Reviewing a minibinder against a release factor methyltransferase

A phenylalanine in a surface loop is the most distinctive residue of this site, an aromatic ring amid many charged side chains. It belongs to the target, peptide chain release factor N(5)-glutamine methyltransferase from Lewinellaceae. All structures and binding effects here come from modelling, and experiments could tell a different story.

The target sequence is: MRTDDLTKHITRELRPLLGRGESASVSRLVMEDLFGYRQGNRPRKLTQEEQILAWTTLNRLKAGEPVQYVTGIADFFGLQLKVNPSVLIPRPETEELVEWILEDHNQHTVRSVIDIGTGSGCIPLALQARRPAWTCRGVDLSEAALEVARENARRLDLPVTFHQGDVLEESMAEGRYDVIVSNPPYIPPSERSKMDASTLEHEPEMALFVPEEDPLLFYRRLAGQGHHGLKAGGQLYCETNEFNSEEVLKLFLDAGYADVVRRKDLQNKWRMVRATLPEGEATQP

The starting binder, of 86 residues, is: MTEKEFIRELLEDVLDYVKEKGSYIIYDVRALRKFINKKFREYFKRDKDALEVFRIVRKLIYLLYEYKHDPEEFEEKVEELLKELE

Modelled complex:
Amino acid sequence: MRTDDLTKHITRELRPLLGRGESASVSRLVMEDLFGYRQGNRPRKLTQEEQILAWTTLNRLKAGEPVQYVTGIADFFGLQLKVNPSVLIPRPETEELVEWILEDHNQHTVRSVIDIGTGSGCIPLALQARRPAWTCRGVDLSEAALEVARENARRLDLPVTFHQGDVLEESMAEGRYDVIVSNPPYIPPSERSKMDASTLEHEPEMALFVPEEDPLLFYRRLAGQGHHGLKAGGQLYCETNEFNSEEVLKLFLDAGYADVVRRKDLQNKWRMVRATLPEGEATQP
Amino acid sequence: MTEKEFIRELLEDVLDYVKEKGSYIIYDVRALRKFINKKFREYFKRDKDALEVFRIVRKLIYLLYEYKHDPEEFEEKVEELLKELE
């Protein structure tokens, strides 16, 4: 089989699932990323290893697996990140959370930052790449996710450190951080029917879902961790569900945070909240 | 190359591509996104604090997916971004 024949074959096989435009677009991406074949290159014969890869690749795509897992690559804030099914694929909305932090904390600042539930490491890696003088860290319960995050740090030559831990159950170091950031799970099971099938079937459920009866679980835990881990005047940033952002805002106000602000994404939907730890309750001498 | 010069060149390159492809842009959506991301990644190597470039790139990719079935409307939206740059 030749590279041009494989391109046509993948496109044809994906058309029932993805439609005309998307099947061609995905096929071209896969051919370039996995086989080094761009449209307009001279066609070549596949090696035996490449024929096996082609068959495996096609089966994964036909099963509805996200193309980012198939190629192993996701773009995030100007970085190329390795991804696999152990991590949530970084979302475009999460880039806007990173942008907000960078906007509030300019290039002349020196900050200590922790990302809770770091997954692929996308948030702390993006922050560290833009703010070389910062100290950025990530924590995740999943060691498999942290292997991905550490590989990304190594491949990008970024000095971000990653530690296993359940920050929601464990105390972090007192008064260490200028910024705590999280994109936590926030989807109740009743909203499963609103989700893309590819996400439901292939991305880690632990990164997505919360108990139906306690949809604000992670935000409540983050509020507590902020009181413990933030420096006085430090800030907590969270991504939210578009429907729960007002409840999250009220939760942080009731937890004693000041200057609690919501922000919309580019689709004009409420997406993120920032809260500031007051100066008066600091444990610092 | 200044931040403003980079943004203008990127938007003009995207416009030229859209005008060439017309209704066929739907076949190249991911390739055009990859091109945009590559240009952004190359710019970031030289300018660590390129938030305005990021905002334009993010908006441009959003518009590409929003209007992939309507290249004339996409073209108009990109031209609006060019005007805002001035």
């Amino acid at each position: 089989m030749r590279t041009d024949d494989l391109t046509k074959h993948i496109t044809r096989e994906l058309r029932p699932l993805l439609g005309r435009g998307e099947s061609a677009s995905v096929s071209r991406l896969v051919m370039e990323d996995l086989f080094g074949y761009r449209q307009g290159n001279r066609p070549r014969k596949l090696t035996q290893e490449e024929q096996i890869l082609a068959w495996t690749t096609l089966n994964r795509l036909k099963a509805g697996e996200p193309v980012q897992y198939v190629t192993g690559i996701a773009d995030f804030f100007g970085l190329q990140l390795k991804v696999n099914p152990s991590v949530l694929i970084p979302r475009p909305e999460t880039e806007e959370l990173v942008e907000w932090i960078l906007e509030d904390h300019n290039q002349h600042t020196v900050r200590s930052v922790i990302d809770i539930g770091t997954g692929s490491g996308c948030i702390p890696l993006a922050l560290q790449a833009r703010r070389p003088a910062w100290t950025c860290r990530g924590v995740d319960l999943s060691e498999a996710a942290l292997e991905v995050a550490r590989e990304n740090a190594r491949r990008l030559d970024l000095p971000v450190t990653f530690h296993q831990g359940d920050v929601l159950e464990e105390s972090m170091a007192e008064g260490r951080y200028d910024v705590i950031v999280s994109n936590p799970p926030y989807i109740p099971p009743s909203e499963r029917s609103k989700m893309d099938a590819s996400t439901l079937e292939h991305e880690p459920e632990m990164a997505l879902f919360v108990p139906e009866e306690d949809p604000l679980l992670f935000y409540r835990r983050l509020a507590g961790q902020g009181h413990h881990g933030l420096k006085a005047g430090g800030q907590l940033y969270c991504e939210t569900n578009e429907f729960n952002s007002e409840e999250v805002l009220k939760l942080f106000l009731d937890a004693g945070y000041a200057d609690v602000v919501r922000r919309k994404d580019l689709q004009n939907k409420w997406r993120m909240v920032r809260a500031t730890l007051p100066e008066g309750e600091a444990t610092q001498p | 190359m200044t931040e403003k010069e980079f943004i203008r060149e990127l938007l003009e390159d995207v416009l030229d591509y859209v005008k060439e492809k017309g209704s066929y842009i739907i076949y190249d959506v991911r390739a055009l996104r990859k091109f945009i991301n590559k240009k952004f990644r190359e710019y970031f190597k030289r300018d660590k604090d390129a938030l305005e470039v990021f905002r334009i790139v993010r908006k441009l990719i959003y518009l590409l997916y929003e209007y992939k079935h309507d290249p004339e409307e996409f073209e108009e939206k990109v031209e609006e971004l060019l005007k805002e740059l001035e």

That phenylalanine is the target's F77, and the binder meets it with F40 and F54. The binder's second helix runs from the target's R20 to D33 stretch across to D75 and R130, while its third helix faces an acidic helix bearing E95, E96, E99 and E103. Each round makes one replacement in the binder and is judged against the template, the best design so far.

Round 1 tries N37K, and predicted affinity is much lower. The original asparagine, on the second helix, rests against the target's D75. A lysine might seem a natural partner for that aspartate, but the variant has no reliably modelled pose, so the cause remains unclear.

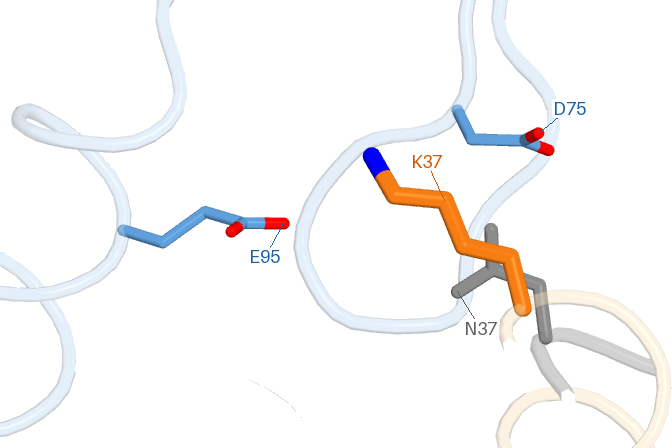
N37K beside the target's D75 and E95, with the old side chain in gray, the new one in orange and target residues in blue. The close-ups each come from a single predicted structure, whose polar contacts are dashed; the text goes by what most predictions agree on, which may be fewer bonds.

With K34R in round 2, predicted affinity is about the same. On the second helix, lysine forms salt bridges with the target's E32 and D33. Arginine keeps the D33 bridge and trades the other for contact with L29, while the binder's V29 gains a backbone hydrogen bond to the target's S25. The gains and loss may cancel, and the template keeps lysine.

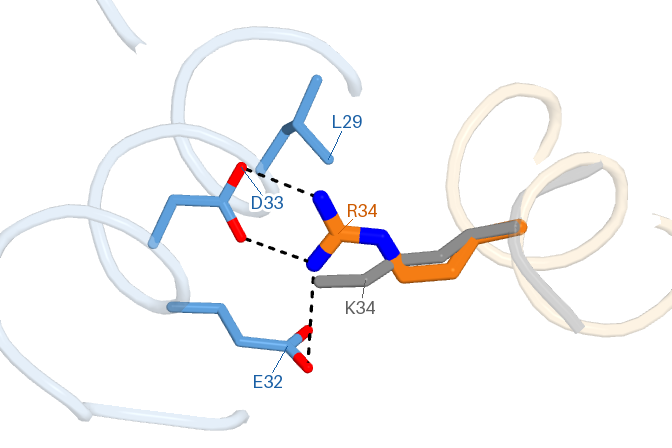
K34R with the target's L29, E32 and D33.

Round 3 brings R58L, which is predicted to bind far more weakly. This third-helix arginine pairs with the target's E95 and E96, hydrogen bonds to the backbone of P92 and lies against L266. Leucine still touches E96 and L266 but can make none of the polar bonds. The binder's Y62 picks up contacts nearby, though its Y27 and R30 lose some at the far end. The acidic patch probably needs a positive partner.

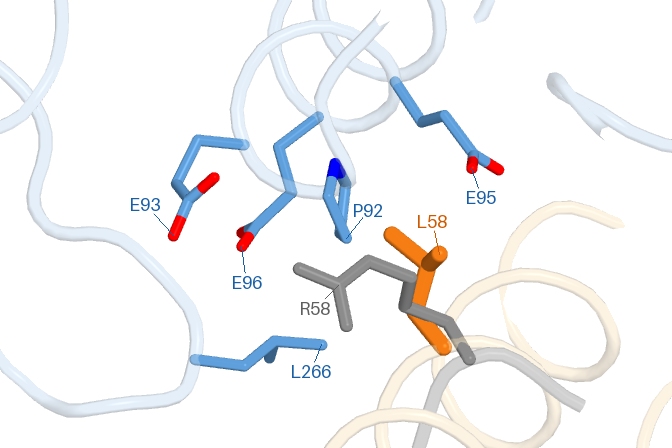
R58L with the target's P92, E93, E95, E96 and L266.

In round 4, L51M lowers predicted affinity sharply. Leucine on the third helix sits against the target's L102 and E103, whereas methionine shifts to E99 and L102. Small packing gains appear elsewhere, and the binder's Y27 loses its hydrogen bond to the target's R20. Branched leucine may fit better than a flexible chain, but these contacts hardly explain so large a drop.

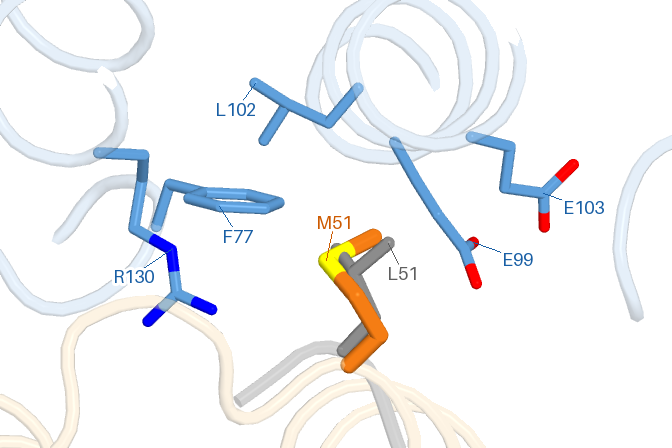
L51M with the target's F77, E99, L102, E103 and R130.

Round 5 makes F44A, and predicted affinity is higher. The phenylalanine, late in the second helix, leans on the target's R130. With alanine there, R130 forms backbone hydrogen bonds with both A44 and D47 of the binder. Removing the ring plausibly lets the main chain come closer, a benefit that seems to outweigh bringing the binder's K48 near the like charge of R130. F44A enters the template.

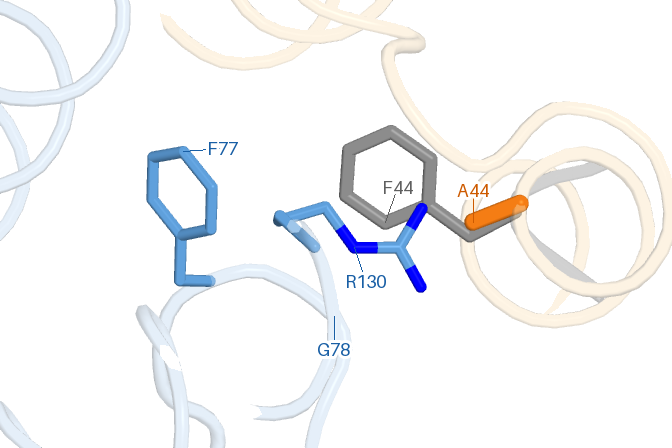
F44A with the target's F77, G78 and R130.

The F54D variant of round 6 is predicted to bind much more weakly. In the template, this third-helix ring lies against the target's F77 and E95. No dependable pose emerges for the variant, but aspartate would remove aromatic packing and put a negative charge beside a glutamate, and either could be costly.

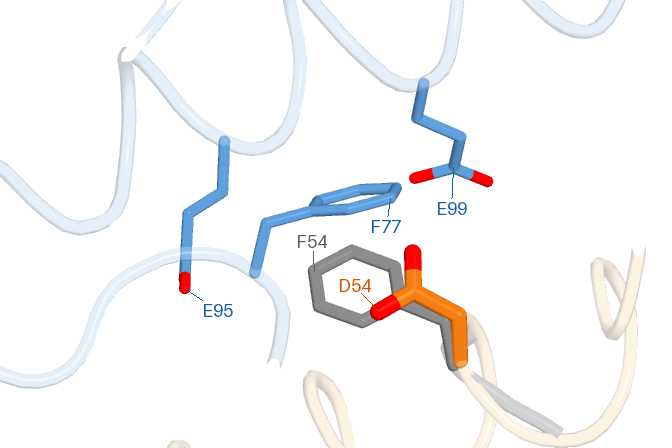
F54D, with the variant laid onto the earlier design's pose, near the target's F77, E95 and E99.

Round 7 tests D49N and leaves predicted affinity essentially unchanged. From the loop between the second and third helices, aspartate touches the target's Q107 and forms a salt bridge with R131. Asparagine gives up the bridge and hydrogen bonds to Q107, apparently an even exchange. The template retains aspartate.

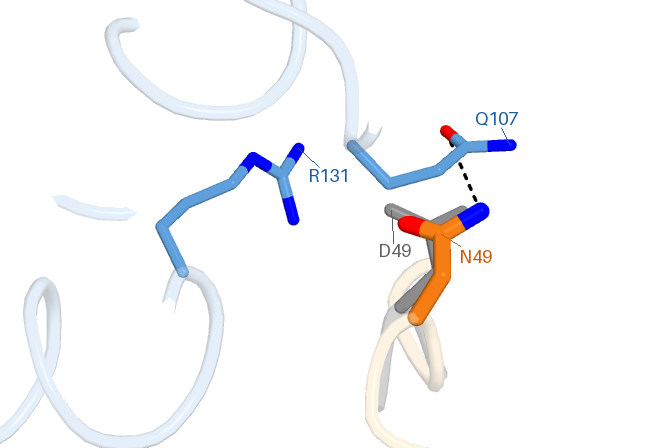
D49N with the target's Q107 and R131.

A31M, in round 8, is predicted to bind more tightly. Alanine on the second helix only grazes the target's S25, while methionine reaches R28, L29 and E32. The binder's Y27 and V29 also gain backbone hydrogen bonds to S25. The longer nonpolar chain likely fills unused space over the leucine and the carbon stems of its charged neighbours. A31M joins F44A in the template.

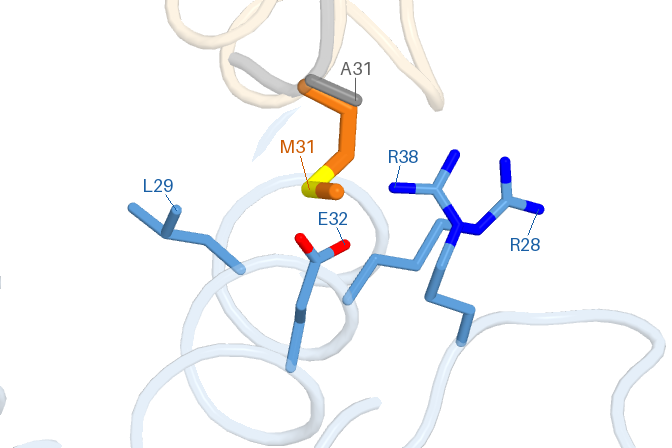
A31M with the target's R28, L29, E32 and R38.

Round 9 introduces F40H, and predicted affinity is far lower. Phenylalanine on the second helix covers the target's F77 and G78, but histidine loses F77 and scarcely reaches G78. The binder's I26 and Y27 also lose contacts with the target's G21 and R20. A smaller, more polar ring seems a poor match for this nonpolar patch.

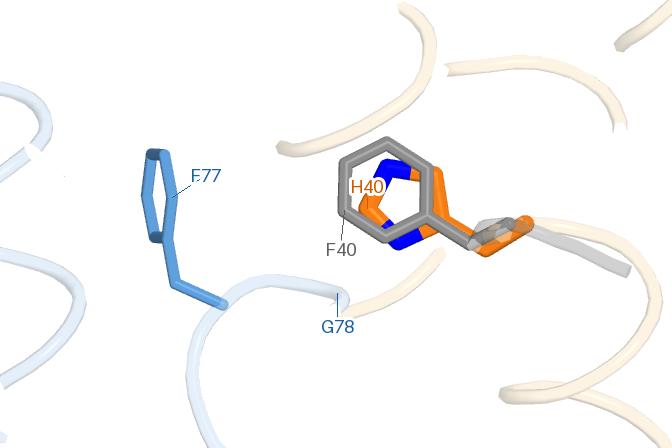
F40H with the target's F77 and G78.

For R58N in round 10, the prediction is much weaker binding. In the current template, arginine bridges to the target's E96 and contacts L266. The variant's pose is too uncertain to read. Still, polar asparagine and nonpolar leucine are both short and uncharged, which suggests that this position needs reach, positive charge or both.

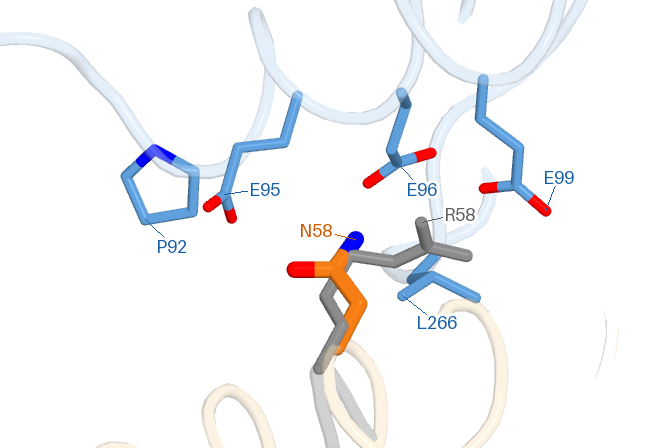
R58N with the target's P92, E95, E96, E99 and L266.

After R30Y in round 11, predicted affinity is lower. This second-helix arginine forms a salt bridge with the target's E22 and lies along S25, V26 and L29. Tyrosine keeps that packing and adds V67, but offers E22 a neutral hydrogen bond, and the binder's M31 slips off the target's E32. The extra surface apparently does not repay those losses.

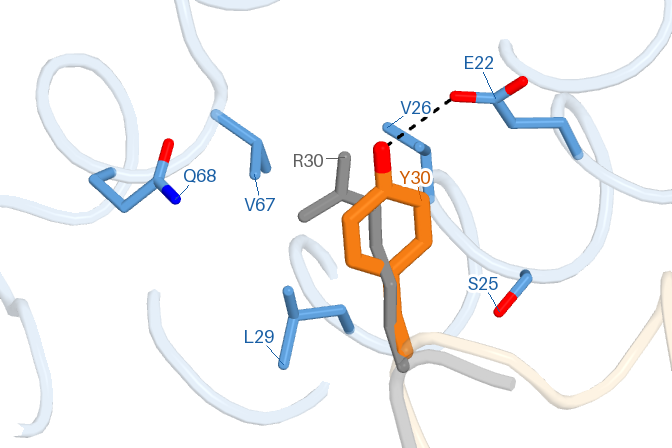
R30Y with the target's E22, S25, V26, L29, V67 and Q68.

Round 12 makes D28E, which is predicted to bind far more weakly. Both acids pair with the target's R28 from the second helix, and glutamate adds a hydrogen bond to S25. However, the neighbouring binder residue Y27 loses its hydrogen bonds to the target's R20, S25 and R28. The extra methylene may displace this end of the helix, preserving the charge pair at the expense of the bonds around it.

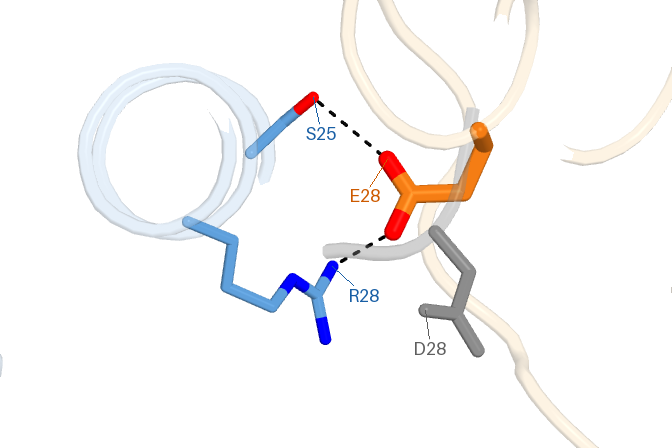
D28E, with the old binder laid onto the new pose, near the target's S25 and R28.

With R41K in round 13, predicted affinity drops steeply. Arginine on the second helix bridges to the target's D75 and rests on G78 and Q80. Lysine loses the bridge and only brushes the other residues. Further along, the binder's Y27 and V29 lose their bonds to the target's S25, and its M31 leaves E32. Charge alone seems insufficient without arginine's reach and broad guanidinium group.

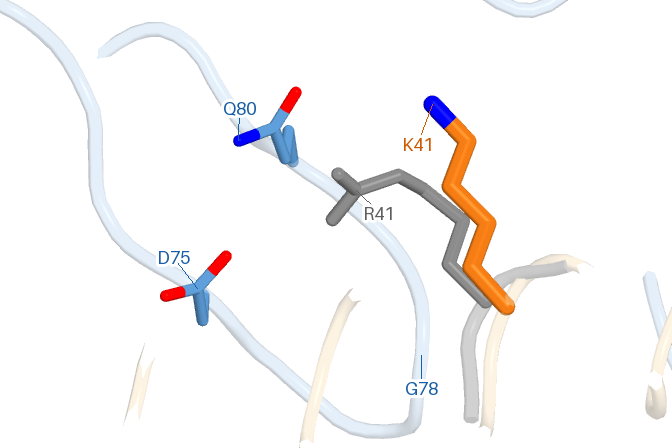
R41K with the target's D75, G78 and Q80.

In round 14, F40Y is predicted to bind more weakly, though the loss is smaller than with histidine. Tyrosine keeps phenylalanine's contact with the target's G78 and gains a hydrogen bond to R130, but loses F77. Both polar rings give up F77, so that packing is probably what favors phenylalanine.

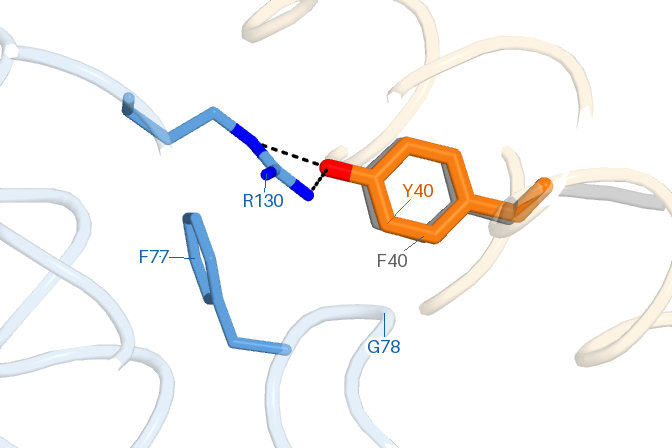
F40Y with the target's F77, G78 and R130.

The best design carries A31M and F44A. It has a confidently modelled interface and is predicted to bind far more tightly than the starting binder.

Its sequence is: MTEKEFIRELLEDVLDYVKEKGSYIIYDVRMLRKFINKKFREYAKRDKDALEVFRIVRKLIYLLYEYKHDPEEFEEKVEELLKELE

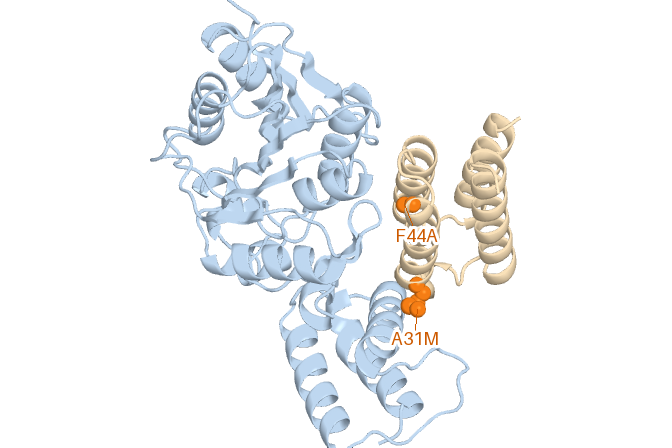
The whole final complex, with the target in pale blue, the binder in pale orange and the side chains that differ from the start as orange spheres.

For this target, the predictions favor phenylalanines at binder positions 40 and 54 against the target's F77, and arginines at 30, 41 and 58 facing its E22, D75 and E96. They favor a short acid at 28 for the target's R28, apparently leaving the binder's Y27 placed to hydrogen bond. Position 31 benefits from a long nonpolar chain over the target's L29, position 44 from a small one that lets the backbone meet R130, and position 51 prefers leucine beside L102. Lysine or arginine serves at 34, and aspartate or asparagine at 49. The predictions argue against polar or acidic groups next to F77, uncharged residues at 30 and 58, and lysine at 37. They also caution against assuming that similar side chains are interchangeable, since D28E, R41K and L51M each bring a large loss in predicted affinity.